The target was a DUF424 domain-containing protein from the TACK group.

Target sequence: MNSWIRGKDLLVAVCDADILGKTFREGRLKIEVKESFYGGKLVSLEEALAALKEASIGNIVGKEIVKSAIEEGIIHKDAVIWIGGQPHAQFIKMFYW

Starting antibody Fv, with the heavy chain (HC) and light chain (LC) each numbered sequentially: VH: EVQLVESGGGLVQPGGSLRLSCAASGFIFSIFYMSWVRQAPGKGLEWVSLIDDDGETDYADSVKGRFIISRDNSKNTLYLQMNSLRAEDTAVYYCARGLVPYIFDVWGQGTTVTVSS VL: DIQLTQSPSFLSASVGDRVTITCRASQGNIKSAAWYQQKPGKAPKLLIYGISILLSGVPSRFSGSGSGTEFKLTISSLQPEDFATYYCQQIYPDEPTTFGQGTRLEIK

All structures and changes in binding described here came from a computational model that scored predicted interfaces, and none was measured.

The first candidate changed HC Val100 to His and LC Ile30 to Thr. HC Val100, in CDR-H3, had packed against the target's Ile81 and Gln90 (residues without a chain label are the target's), while LC Ile30 had no stable contact. Predicted binding was stronger, and this became the parent sequence. The histidine rested on His88 and hydrogen-bonded to it, to the Lys30 backbone and, through its own backbone, to Gln90. The threonine made no lasting contact, so a polar ring suiting this partly polar site seemed the likelier explanation.

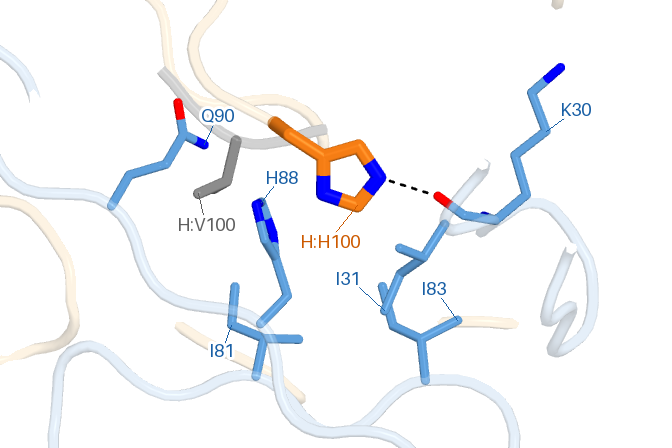
HC Val100 to His near the target's Lys30, Ile81, His88 and Gln90, with the old side chain gray, the new one orange and target residues blue. These views use one predicted model apiece and draw its polar contacts as dashes; only those that persist from model to model count as bonds in the text.

Next came HC Ile31 to Leu and LC Ile53 to Val. The former, in CDR-H1, had touched Leu11 and Phe37, and the latter, in CDR-L2, His76 and Ala79. The candidate was superior by the score, and both changes were kept. HC Leu31 lay against Trp4 and Phe37, HC Phe32 gained Ile57, and LC Val53 retained only His76. Leucine branches farther from the backbone than isoleucine, which may have improved the fit against the two aromatic rings.

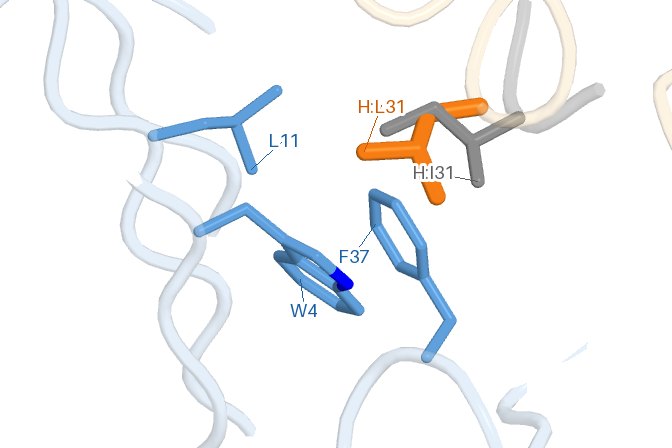
HC Ile31 to Leu, shown with the target's Trp4, Leu11 and Phe37.

HC Asp105 to Trp was then paired with LC Ser32 to Tyr. The original residues had packed on Ile92 and Ile81, respectively. The pair was predicted to be neutral, and the parent sequence stayed. Both rings kept those contacts, with tryptophan adding Tyr96 and tyrosine adding Ala79 and a hydrogen bond to its backbone. HC Phe32 lost Ile57, however, so gains and losses may have cancelled.

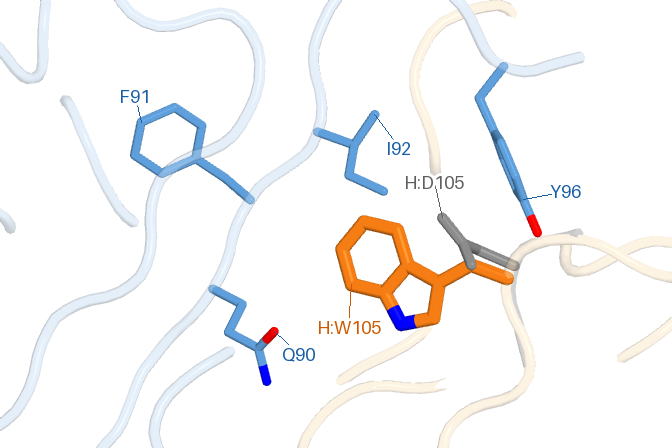
HC Asp105 to Trp beside the target's Gln90, Phe91, Ile92 and Tyr96.

Another candidate combined HC Leu31 to Lys with HC His100 to Val, replacing the residues that contacted Trp4 and Phe37, and His88, respectively. It scored below the parent sequence and was dropped. Lysine reached Trp4, Leu11 and Phe37, but HC Phe32 lost Leu11, and valine contacted Gln90 instead of His88. A charge in a hydrophobic patch and the loss of the histidine ring were both plausible costs.

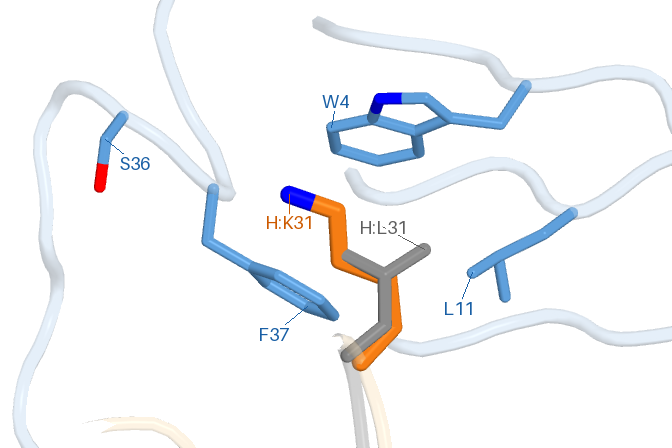
HC Leu31 to Lys among the target's Trp4, Leu11, Ser36 and Phe37.

HC Asp52 to Leu and LC Lys31 to Phe followed. The aspartate, in CDR-H2, had formed a salt bridge with Lys30, close to the like-charged Glu32. The lysine, in CDR-L1, had bridged to Glu26, packed on Leu29 and hydrogen-bonded to the Trp82 backbone. Predicted binding was far weaker, and neither change was kept. Leucine only grazed Lys30, and phenylalanine packed on Glu26, Leu29 and Ile81 without polar bonds. Although HC Asp54 picked up Lys30, nonpolar side chains apparently could not replace the lost charge pairs.

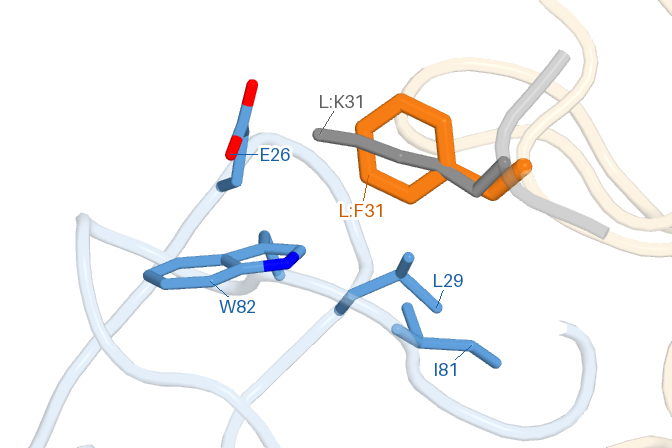
LC Lys31 to Phe with the target's Glu26, Leu29, Ile81 and Trp82.

The next changes were HC Ile28 to Tyr and LC Ser56 to Gly. The isoleucine had lain against Trp4 and Arg6, and the serine against Lys93. This candidate ranked about level with the parent sequence, which was retained. Tyrosine kept both contacts and added packing and a hydrogen bond to the Ile5 backbone, while glycine left Lys93 and only brushed Phe95, Tyr96 and Trp97. Either both positions were tolerant or the effects offset each other.

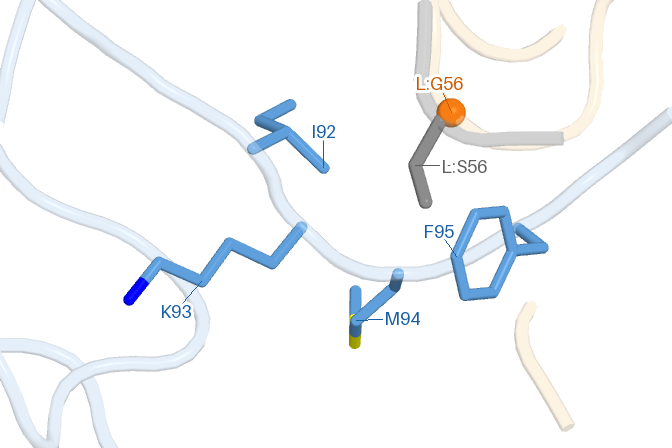
LC Ser56 to Gly alongside the target's Ile92, Lys93, Met94 and Phe95.

HC Leu31 to Ile and HC His100 to Val restored two starting residues, in place of the leucine on Trp4 and Phe37 and the histidine bonded to His88. The result was inferior by the score and was set aside. Isoleucine touched only Phe37, and valine only Gln90. Since the earlier LC changes were still present, at least one of these two HC positions appeared to matter in its own right.

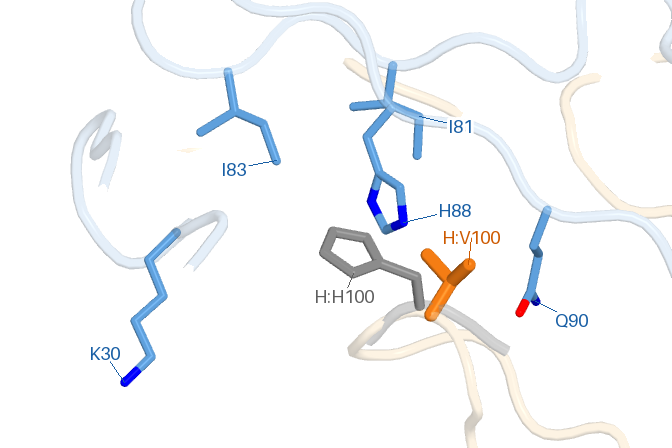
HC His100 to Val near the target's Lys30, Ile81, His88 and Gln90.

Within CDR-L2, LC Gly50 to Asn was combined with LC Ser52 to Phe. The glycine had made only glancing contact with Asp78 and Ala79, and the serine had hydrogen-bonded to Asp78. The candidate ranked far worse and was discarded. Asparagine packed on Ala79 and Ile81 and bonded to the Ala79 backbone, but phenylalanine merely leaned on Asp78, and LC Val53 lost His76. Depriving a carboxylate of its partner was probably costly, and the added bulk may have crowded the loop.

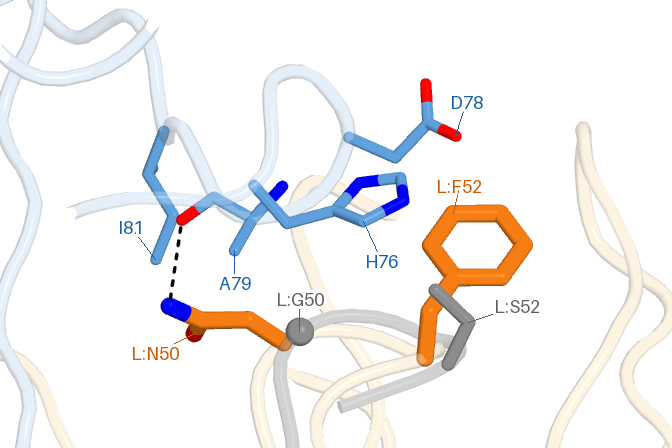
LC Gly50 to Asn and LC Ser52 to Phe facing the target's His76, Asp78, Ala79 and Ile81.

A further candidate carried HC Gly26 to Leu and HC Leu31 to Arg. The glycine had skimmed Arg6 and Asp9, and the leucine had packed on Trp4 and Phe37. Together they were predicted to be deleterious, leaving the parent sequence in place. HC Leu26 scarcely reached Asp9. Arginine, like lysine before it, touched Trp4, Leu11 and Phe37 while HC Phe32 lost Leu11, again suggesting that a long cation suited this patch poorly. HC His100 also shifted from His88 toward Ala79 and Ala89.

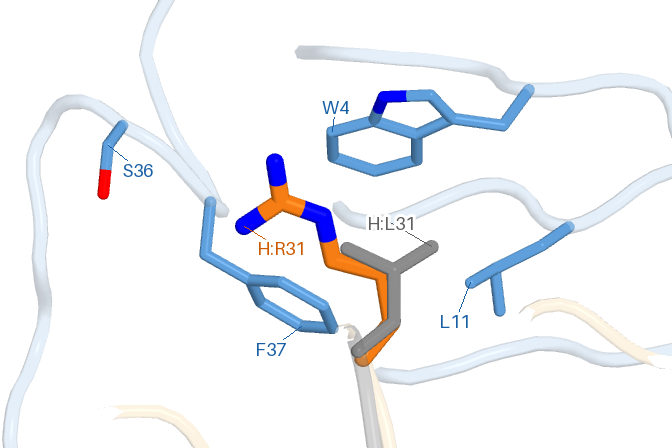
HC Leu31 to Arg with the target's Trp4, Leu11, Ser36 and Phe37.

HC Leu31 to Gly was tested with LC Tyr92 to Arg. The leucine had contacted Trp4 and Phe37, whereas the tyrosine, in CDR-L3, had hardly touched Leu29. Predicted binding weakened, so the pair was not adopted. Glycine lost Trp4 and nearly lost Phe37, and arginine remained as marginal as the tyrosine. The missing hydrophobic packing was the more evident explanation.

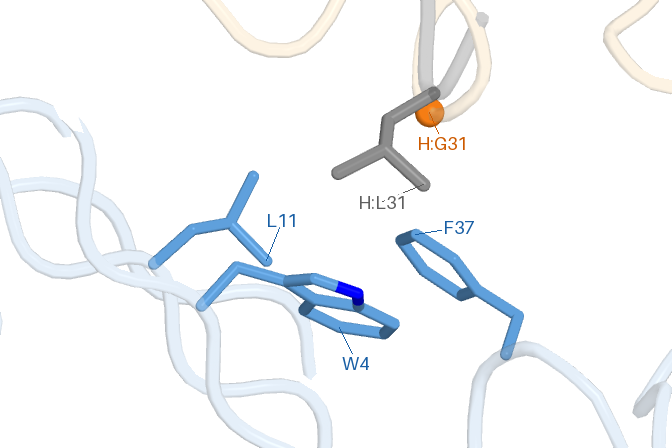
HC Leu31 to Gly next to the target's Trp4, Leu11 and Phe37.

Two CDR-L3 changes came next, LC Pro93 to Tyr and LC Pro96 to Glu. The first proline had packed on Glu26 and shared a backbone-to-backbone hydrogen bond with Arg28, and the second had packed on Arg28. The candidate scored about the same as the parent sequence and did not replace it. Tyrosine preserved both interactions, as might be expected when a bond needs only the main chain. Glutamate was barely in contact with Arg28, so its complementary charge yielded no salt bridge.

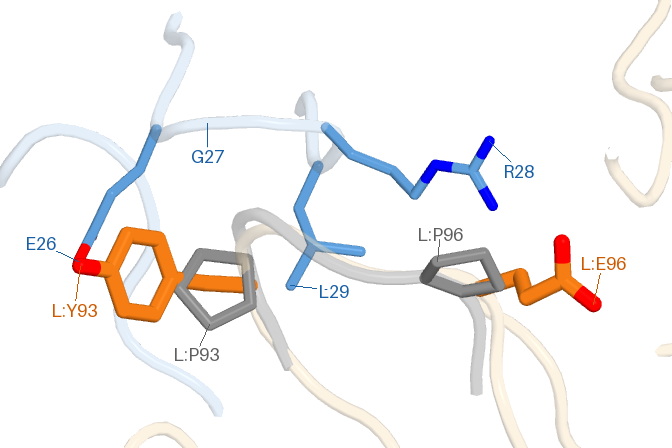
LC Pro93 to Tyr and LC Pro96 to Glu along the target's Glu26, Gly27, Arg28 and Leu29.

HC Tyr59 to Lys was then joined with HC Pro101 to Gly. The tyrosine had bonded to Arg28 through its backbone, and the proline, in CDR-H3, had no persistent contact. This candidate scored above the parent sequence and took its place. Lysine kept the backbone bond, and glycine made no stable contact, so direct contacts did not explain the gain. Nearby, HC His100 exchanged His88 for packing on Phe37 and a backbone bond to Gln90, and LC Tyr49 gained Phe91. Glycine may have freed the loop to settle differently.

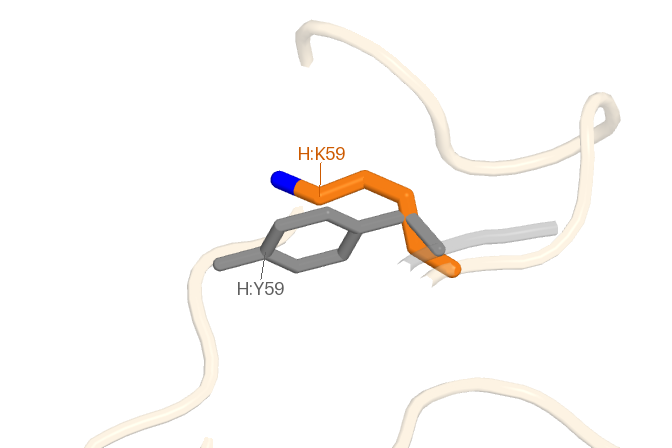
HC Tyr59 to Lys, with no target residue near enough to be drawn.

HC His100 to Val and LC Thr30 to Ile reversed the first candidate's changes in this new background. The histidine had been on Phe37, with its backbone bonded to Gln90, and the threonine had no regular partner. The reversal ranked worse and was not kept. Valine held the backbone bond and packed on His88 and Gln90 but missed Phe37, while isoleucine again found no partner. Histidine's advantage, if it was responsible, thus did not seem to depend on bonding to His88.

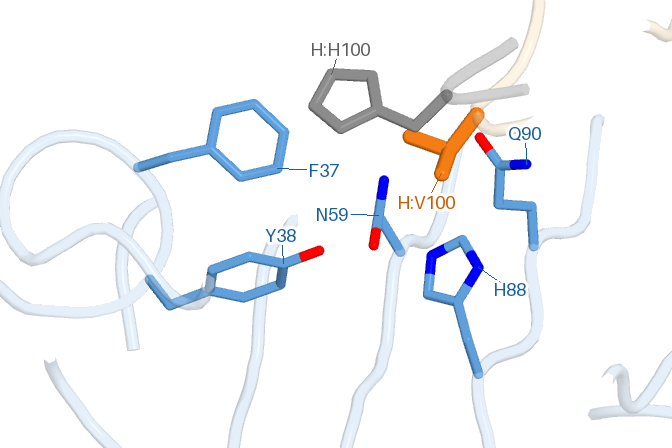
HC His100 to Val among the target's Phe37, Tyr38, Asn59, His88 and Gln90.

The following candidate made two conservative changes, HC Asp52 to Glu and LC Tyr49 to Trp. The aspartate had packed on Lys30 and formed a salt bridge with it. The tyrosine, a framework residue, had packed on Phe91 and hydrogen-bonded to the Ile92 backbone. The combination was predicted to be deleterious and was dropped. Glutamate kept the bridge but not the packing, and HC Glu56 lost its bridge to Arg25. Tryptophan touched Ala79, Gln90 and Phe91 but lacked the hydrogen bond. Side-chain length and the tyrosine hydroxyl may both have mattered.

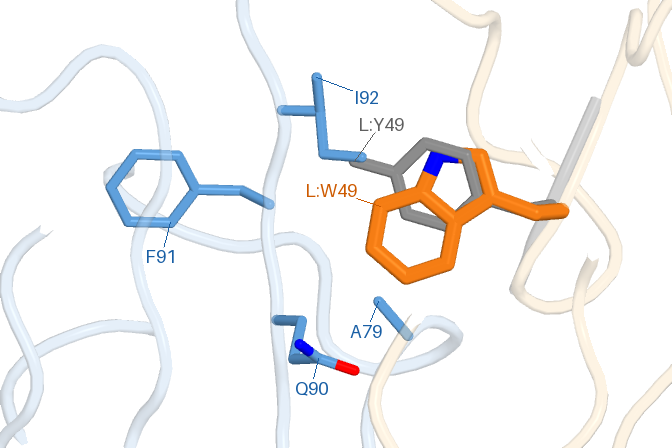
LC Tyr49 to Trp with the target's Ala79, Gln90, Phe91 and Ile92.

HC Phe27 to Asp came with LC Pro96 to Gln. The phenylalanine had only grazed Arg6, and the proline had packed on Arg28. The candidate was inferior by the score, and the parent sequence stood. Aspartate gained a salt bridge to Arg6, but glutamine scarcely touched Arg28, HC Val2 lost Tyr96, and LC Tyr49 lost Phe91 and Ile92. An aromatic residue at HC position 27 often supports CDR-H1 from within, so its removal may have outweighed the new bridge.

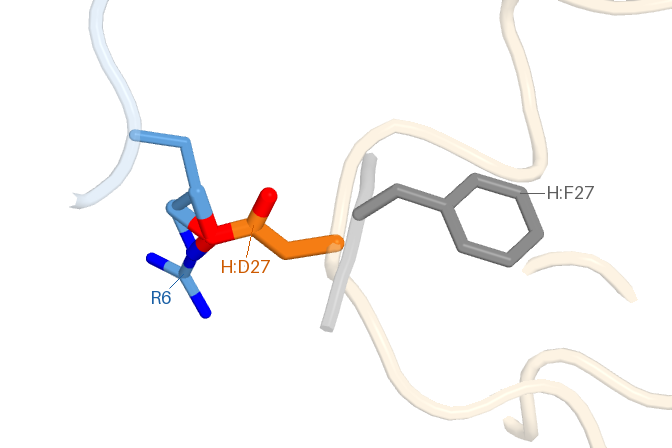
HC Phe27 to Asp beside the target's Arg6.

HC Phe27 to Gln was combined with HC Asp58 to Thr. The phenylalanine had sat at the edge of Arg6, and the aspartate had formed a salt bridge with Arg28. Predicted binding was weaker, and the changes were left behind. Glutamine was equally peripheral, and threonine made no lasting contact. The bridges from HC Asp52 to Lys30 and HC Glu56 to Arg25 also disappeared, as did the HC Lys59 backbone bond, suggesting that the CDR-H2 contacts depended on one another.

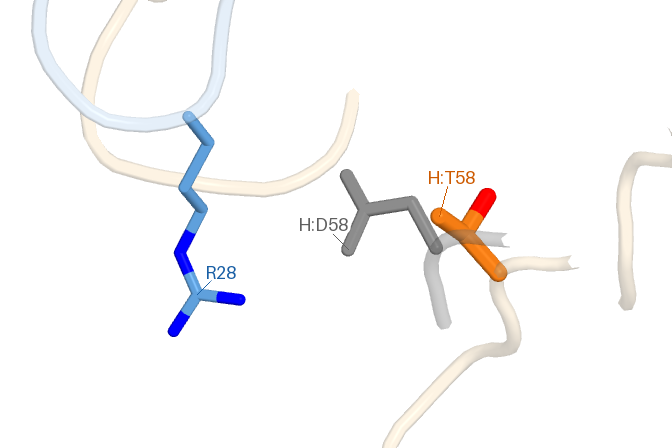
HC Asp58 to Thr opposite the target's Arg28.

The best design overall carried HC Ile31 to Leu, HC Tyr59 to Lys, HC Val100 to His, HC Pro101 to Gly, LC Ile30 to Thr and LC Ile53 to Val. It ranked far better than the start, and its interface was predicted with confidence.

Final sequence: VH: EVQLVESGGGLVQPGGSLRLSCAASGFIFSLFYMSWVRQAPGKGLEWVSLIDDDGETDKADSVKGRFIISRDNSKNTLYLQMNSLRAEDTAVYYCARGLHGYIFDVWGQGTTVTVSS VL: DIQLTQSPSFLSASVGDRVTITCRASQGNTKSAAWYQQKPGKAPKLLIYGISVLLSGVPSRFSGSGSGTEFKLTISSLQPEDFATYYCQQIYPDEPTTFGQGTRLEIK

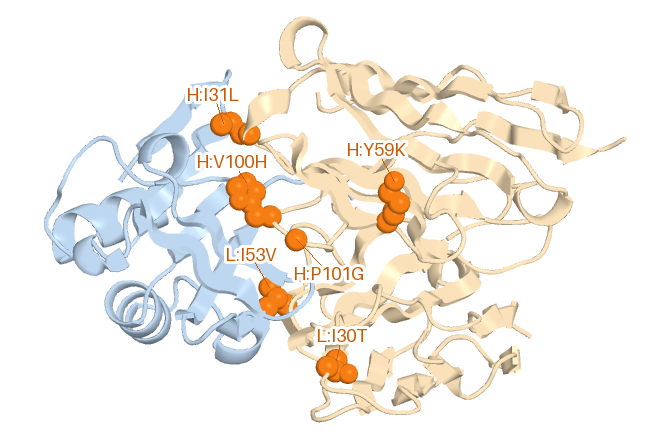
The whole final complex, with the target pale blue, the binder pale orange and side chains that differ from the start as orange spheres.

Because changes came in pairs, the preferences at single positions remained inferences. The predictions favored acidic residues at HC 52, 53, 54, 56 and 58 facing Arg25, Arg28, Lys30 and Lys34, with LC Lys31 opposite Glu26. They favored leucine at HC 31 against Trp4 and Phe37, and histidine at HC 100 near Phe37 and Gln90, perhaps helped by a flexible HC Gly101. They also favored keeping the hydroxyls of LC Ser52 for Asp78 and LC Tyr49 for the Ile92 backbone, while nonpolar side chains covered Leu29, Ile92, Tyr96 and Trp97.

The predictions argued against swapping charge or hydrogen-bond partners for hydrophobic bulk, placing a cation or glycine at HC 31, returning to valine at HC 100, and replacing HC Phe27 with a polar residue. Larger aromatics elsewhere brought no predicted gain, even when they added contacts.